Q: The target is the DOMON-like domain-containing protein from Tepidiphilus.

Target sequence: MRVALHPHPESAALGEFALEVQLERQDGAFVLGYTLRGEVERLRIPDASAVLPPQRLWAHTCFELFLAREGSGGYREFNFSPSGQWAFYAFSAYREATPAPRPPAPRLRWQRAPDCLSLQVRLSPESLPPGQSALRLGLAAVLEGHGRKFSWWALAHPPGRPDFHASEGFALRWEG

Starting minibinder: LTDEQIERAFELLEEFGRRVRRTGDPKEAVRLLERAMERHGIDFLAALKEIARNYPPQPDGLAEKALRAWEAA

Backbone model:
Amino acid sequence: MRVALHPHPESAALGEFALEVQLERQDGAFVLGYTLRGEVERLRIPDASAVLPPQRLWAHTCFELFLAREGSGGYREFNFSPSGQWAFYAFSAYREATPAPRPPAPRLRWQRAPDCLSLQVRLSPESLPPGQSALRLGLAAVLEGHGRKFSWWALAHPPGRPDFHASEGFALRWEG
Amino acid sequence: LTDEQIERAFELLEEFGRRVRRTGDPKEAVRLLERAMERHGIDFLAALKEIARNYPPQPDGLAEKALRAWEAA
């Protein structure tokens, strides 16, 4: 399956970009491939030597995944930084953080060229929210430009300001 | 605000969040946040508005929660 992400209308003008995500299931694991095409040299992109505050990966260029079970009020969020760092959050309701066991580390492979930034992610089955109902996925990205300018990308955006946690953004459904 | 001031403001905002969880008193927590920002030469309202307006929202919405608590105080 392949889907396109779209910039929010309030995004800063950082250049012409296209962002797509490929998704598949392999032996119970989730495999995602994010591909950002455009003049990525215009962006501030952490390199592998960067040591970012792990609780603020989202304040820099990063790719994001949201996972919820249908019928559940809760959801999980993953942030993946080009630095190789990742973060995990669990929520019991909209932006209400809750304790949860940390999942196994995802396997990340970043690739960077002047016109492309891509990430392949492999998530173990334990990273998915518990339960047997269908999954709802949100896919998003933060692109950081110079001067504290940001472009917000998602499957869908709610009316008003950017909000990756809004239910409208969980626009992709997967059985089981 | 400089990059260092923004980074400091994020750190102070995270402390605000921890204090609210520990005490359940967002009005006191936001007053302490305001004082801490002043001690670091950071304009409290400018920093919170820049974070809330120009950055992606924090996962737990701390900047918005701090602004709400400040307006109520």

A: All structures and binding changes here are a computational model's predictions, not experimental observations.

Q: What does the binder mutation E50->D do?

A: It ranks about level with the parent sequence, which is kept. E50, in helix 3, forms a salt bridge with target R148, which the shorter aspartate hardly reaches. That bridge appears dispensable.

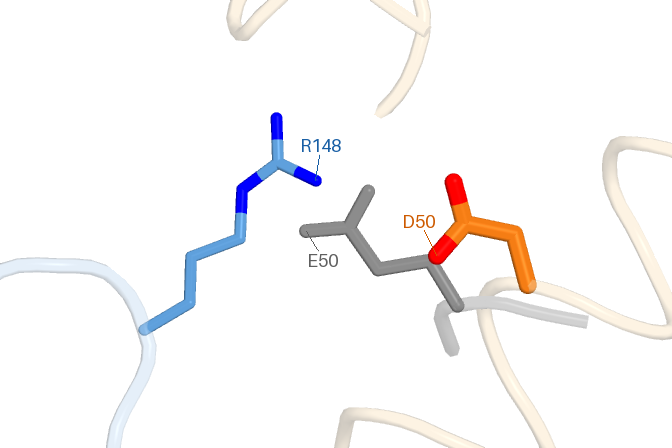
E50->D beside target R148, with the old side chain gray, the new one orange and the target blue. The close-ups each come from a single predicted structure, whose polar contacts are dashed; the text follows the consensus of the predictions, so the two can differ.

Q: And E7->Q, in helix 1?

A: The score is essentially unchanged, so E7 stays. Neutral glutamine gives up the salt bridge to target R56 and only grazes that residue, at no evident cost.

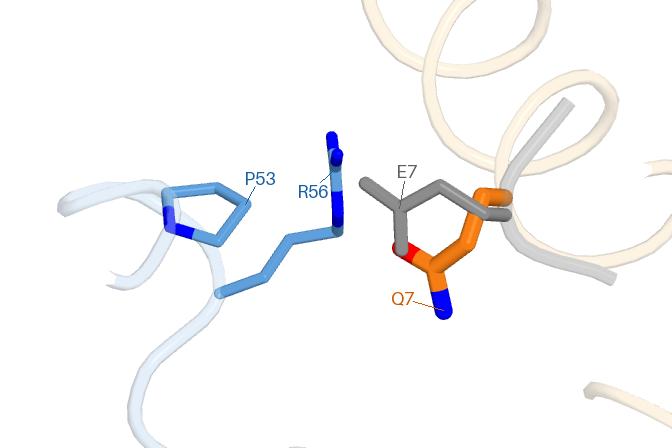
E7->Q with target P53 and R56.

Q: What about Y55->L, in the loop after helix 3?

A: The calculation has no clear preference, and Y55 remains. Tyrosine rests against target A59, R148 and F150, and leucine keeps the last two. Binder P56 trades target W152 for W58, while binder K65 gains a hydrogen bond to the target's R95 backbone and a salt bridge to E96. Losses and gains may cancel.

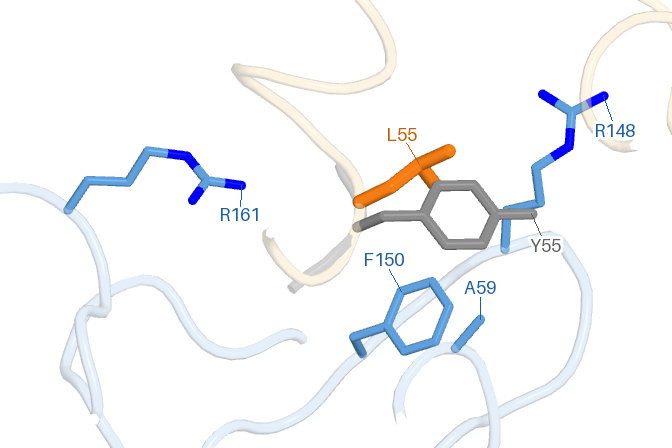
Y55->L with target A59, R148, F150 and R161.

Q: How does F10->E fare, in helix 1?

A: It ranks worse and is dropped. F10 lies against target R56 and W58, whereas the mutant has no reliable predicted placement. A charge probably substitutes poorly for that nonpolar surface, even beside an arginine.

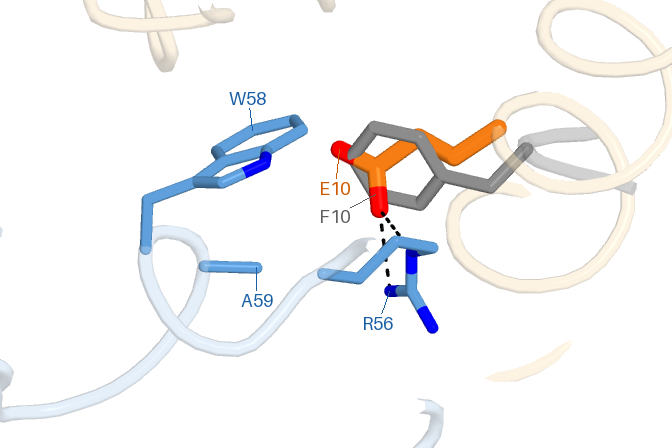
F10->E with target R56, W58 and A59.

Q: And D3->E, early in that helix?

A: It scores much like the parent sequence, which stands. The longer side chain swaps a salt bridge with target R148 for one with R44, apparently an even exchange.

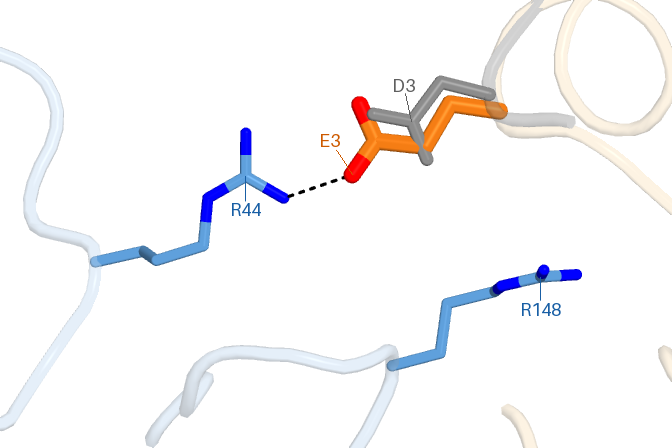
D3->E with target R44 and R148.

Q: What happens with P59->D, in the loop?

A: The ranking hardly moves, and P59 is retained. Proline packs against target W58, Y89 and F91, and its backbone hydrogen-bonds to R95. Aspartate merely brushes W58 and R95. Binder Y55 and P56 also lose contacts, but new ones may compensate: binder D3, E50 and N54 engage target R44, R148 and F150, respectively.

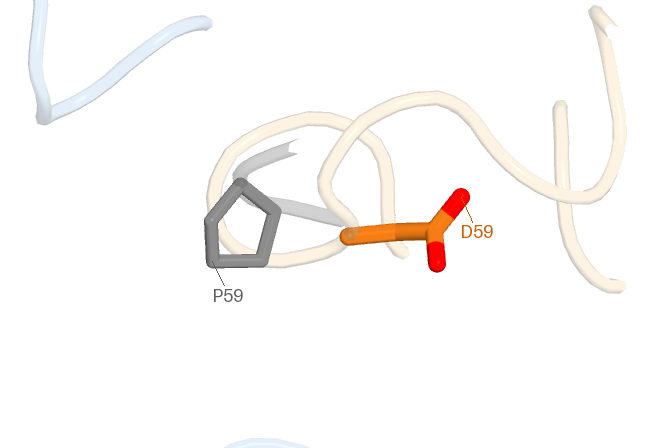
P59->D, with the old binder overlaid on the new pose and no target residue near enough to draw.

Q: What about P56->E, in the same loop?

A: It is neither favored nor disfavored, so P56 stays. Proline sits against target V142, F150 and W152, while glutamate only skims R161. Binder N54 picks up target F150 and binder P57 picks up W152, so neighbors may cover the vacated hydrophobic patch.

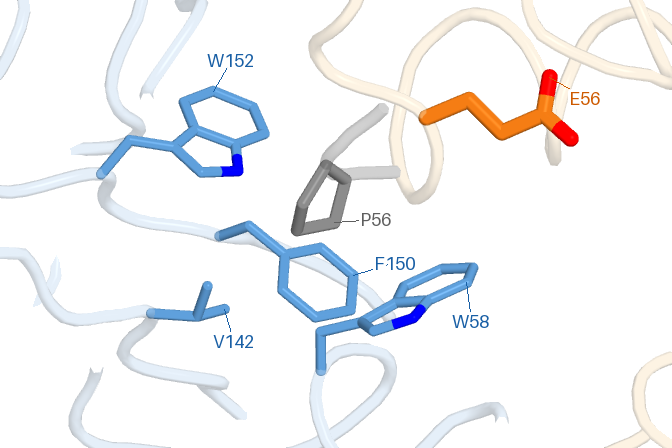
P56->E with target W58, V142, F150 and W152.

Q: And N54->G, at the end of helix 3?

A: It roughly ties with the parent sequence and is not adopted. Asparagine has only glancing contact with target R148, F150 and W152, and glycine still grazes the last two, so there seems little to lose.

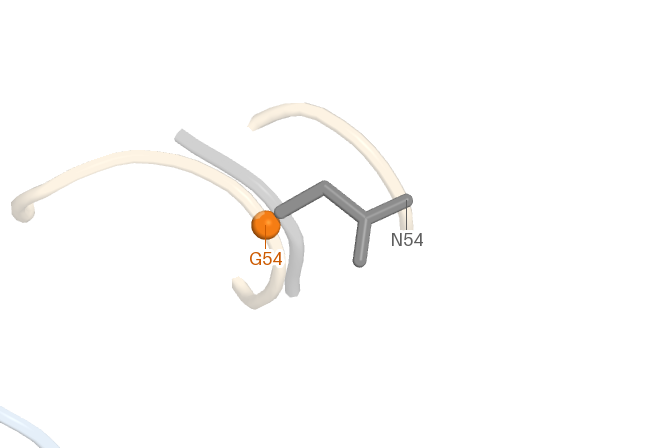
N54->G, with no target residue near enough to draw.

Q: What does R68->E do, in helix 4?

A: It is favored by the calculation and becomes the parent sequence. Neither residue touches the target consistently, but the modelled interface shifts. Binder N54 gains target F150, binder Y55 trades R148 for W58, and binder P56 leaves V142 and F150 while gaining a backbone hydrogen bond to R95. The charge reversal might suit this arginine-rich site, though the effect seems indirect.

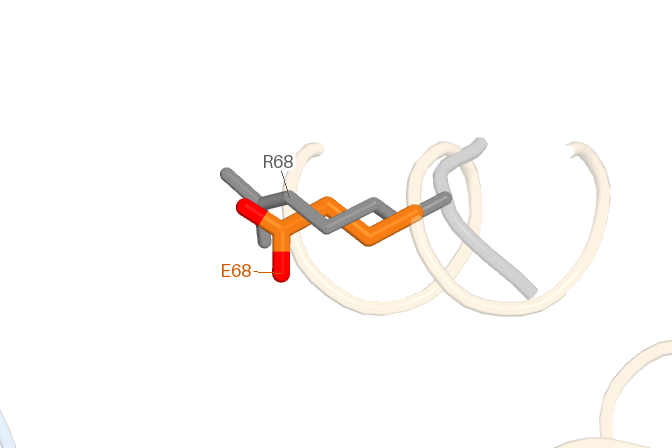
R68->E, with no target residue near enough to draw.

Q: How does F10->L compare with that parent sequence?

A: It scores far above it and is carried forward alongside R68->E. Leucine keeps phenylalanine's contact with target R56 but loses W58, and binder E14 gains packing against R56. Given the glutamate result, a compact nonpolar residue seems to fit best, although these contacts do not explain so large a gain.

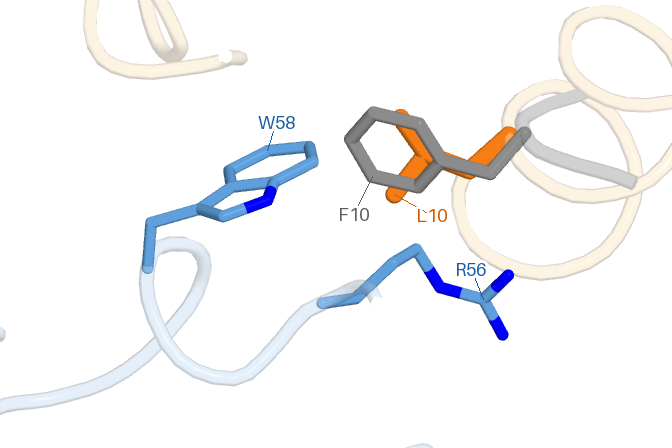
F10->L with target R56 and W58.

Q: And E14->Y, one turn along helix 1?

A: It is predicted to bind far worse and is discarded. Glutamate packs against target Q55 and R56, hydrogen-bonding to the first and forming a salt bridge with the second. Tyrosine retains only the Q55 packing, so the lost polar pairing probably matters.

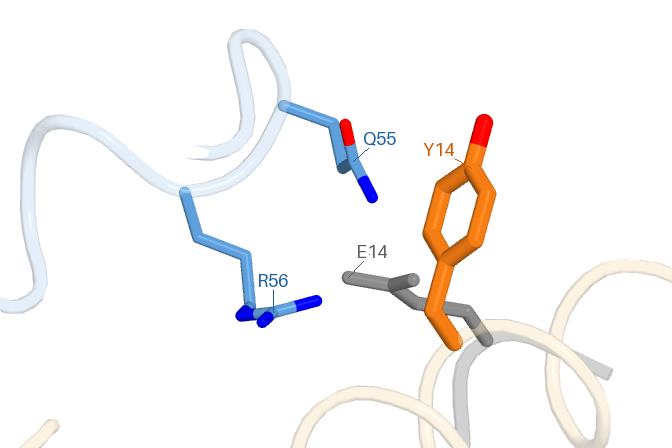
E14->Y with target Q55 and R56.

Q: What about D60->V, in the loop?

A: The calculation strongly disfavors it, so D60 stays. Aspartate only grazes target R95, yet with valine the complex cannot be modelled with confidence. That faint contact explains little; the loop may need the charge, or tolerate a branched nonpolar residue poorly.

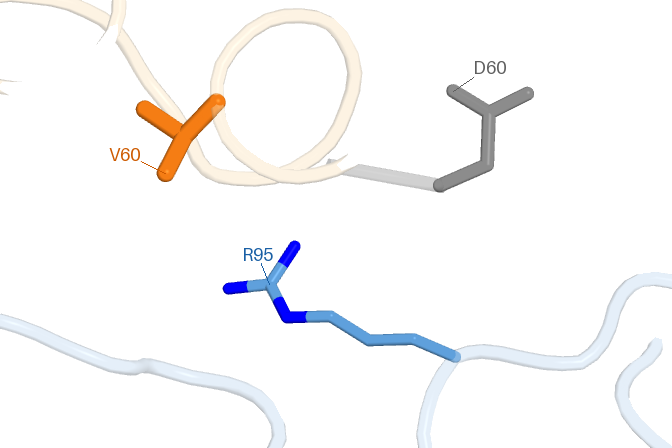
D60->V, with the mutant overlaid on the parent sequence's pose, beside target R95.

Q: How does the nearby Q58->S do?

A: It scores below the parent sequence and is set aside. Both residues pack against target W58 and make a backbone hydrogen bond to R95. The contacts offer no clear reason, though the smaller serine may cover less of the tryptophan.

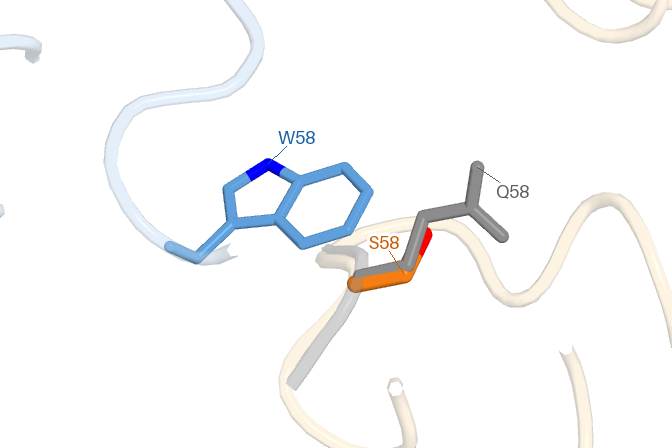
Q58->S with target W58.

Q: What does P59->D do now, with R68->E/F10->L present?

A: It ranks far worse, and proline stays. As before, the packing on target W58, Y89 and F91 and the hydrogen bond to R95 give way to glancing contacts. Binder P57 also loses target V142. Binder D3 gains a salt bridge to target R44, and binder N54 and P57 gain hydrogen bonds to target R148 and R95, but these evidently fall short. The earlier tie suggests that this mutation's cost depends on the surrounding sequence.

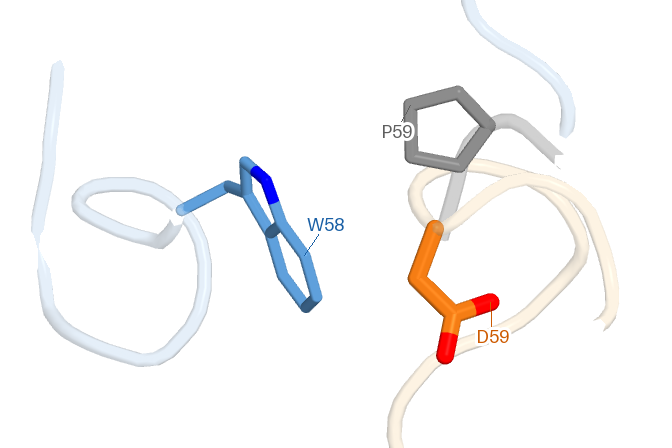
P59->D, with the old binder overlaid on the new pose, beside target W58.

Q: And Y55->D?

A: It falls far below the parent sequence and is rejected. Tyrosine now lies against target W58, A59 and F150, while the mutant's placement is uncertain. Since leucine was tolerated in the starting design, nonpolar bulk probably matters more than the ring itself.

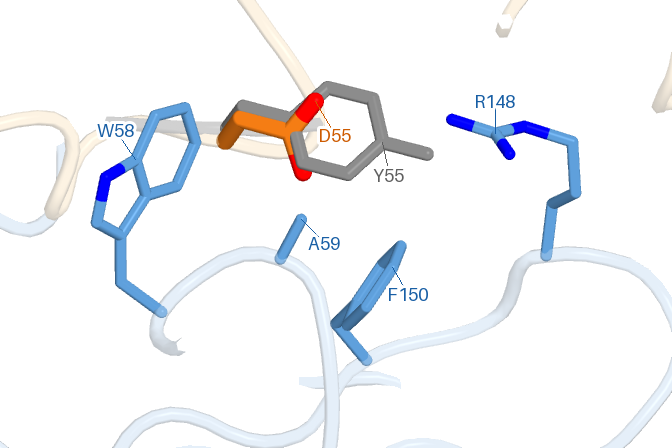
Y55->D with target W58, A59, R148 and F150.

Q: What about P56->L?

A: Predicted binding is far worse, so P56 remains. Leucine keeps the backbone hydrogen bond to target R95 and the contact with P162, but exchanges W152 for R161; binder D3 gains a salt bridge to target R44. Proline's fit against W152 may matter in this parent sequence. Glutamate was tolerated in the starting design, where a neighbor took over that contact.

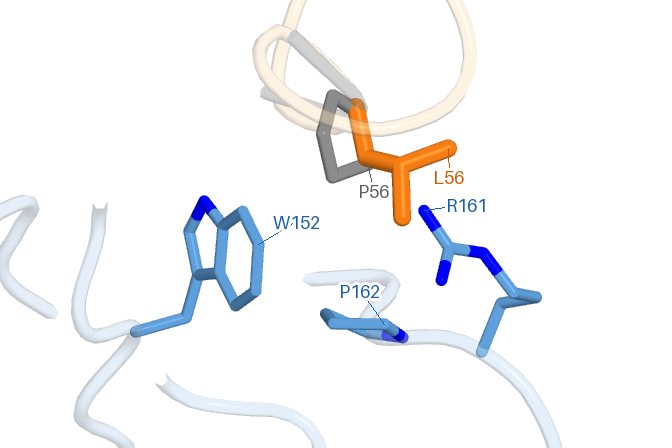
P56->L with target W152, R161 and P162.

Q: How does D3->S fare?

A: It scores about the same, and D3 is kept. A hydrogen bond to target R148 replaces the salt bridge, suggesting that a polar residue suffices here.

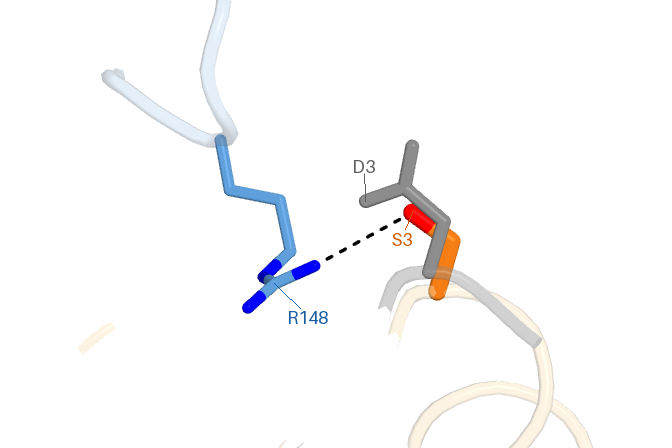
D3->S with target R148.

Q: And D60->E?

A: It ranks better and becomes the parent sequence. Where aspartate only brushes target R95, glutamate packs against target A97. Unlike valine it preserves the charge, and its extra methylene plausibly supplies the reach.

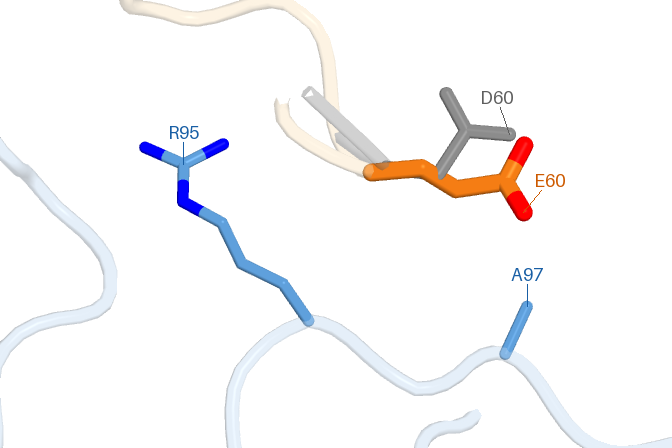
D60->E with target R95 and A97.

Q: Which design is best overall?

A: F10->L/D60->E/R68->E ranks far better than the starting design, with a confidently predicted interface.

Its sequence is: LTDEQIERALELLEEFGRRVRRTGDPKEAVRLLERAMERHGIDFLAALKEIARNYPPQPEGLAEKALEAWEAA

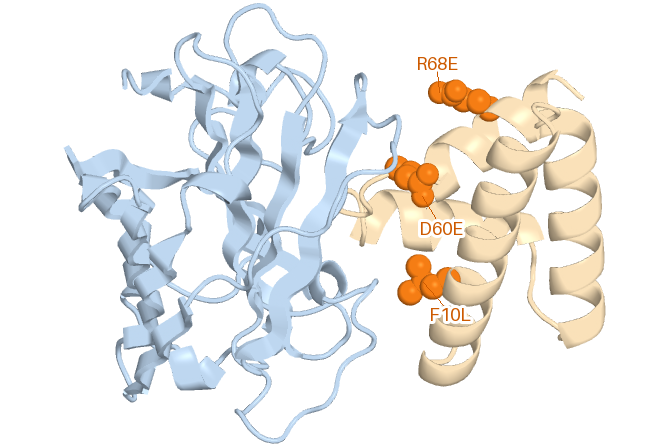
The final complex, with the target pale blue, the binder pale orange and the side chains that differ from the start as orange spheres.

Q: What does this target want from a binder?

A: The predictions favor a proline-rich loop laid across the target's aromatic residues. Binder position 55 needs nonpolar bulk against target W58, A59 and F150. Proline is preferred at 56, against target W152 and P162, and at 59, against W58, Y89 and F91. Glutamine beats serine at 58, and the loop's backbone hydrogen-bonds to target R95.

In helix 1, the calculation favors leucine at 10 against target R56, and glutamate at 14 pairing with Q55 and R56. Glutamate is also preferred at 60, beside target A97, and at 68, which has no stable contact. The salt bridges from binder positions 3, 7 and 50 each appear individually expendable.

The predictions argue against glutamate at 10, tyrosine at 14, aspartate at 55 and valine at 60. With R68->E/F10->L present, they also strongly disfavor leucine at 56 and aspartate at 59, even though the starting design tolerates the loss of either proline.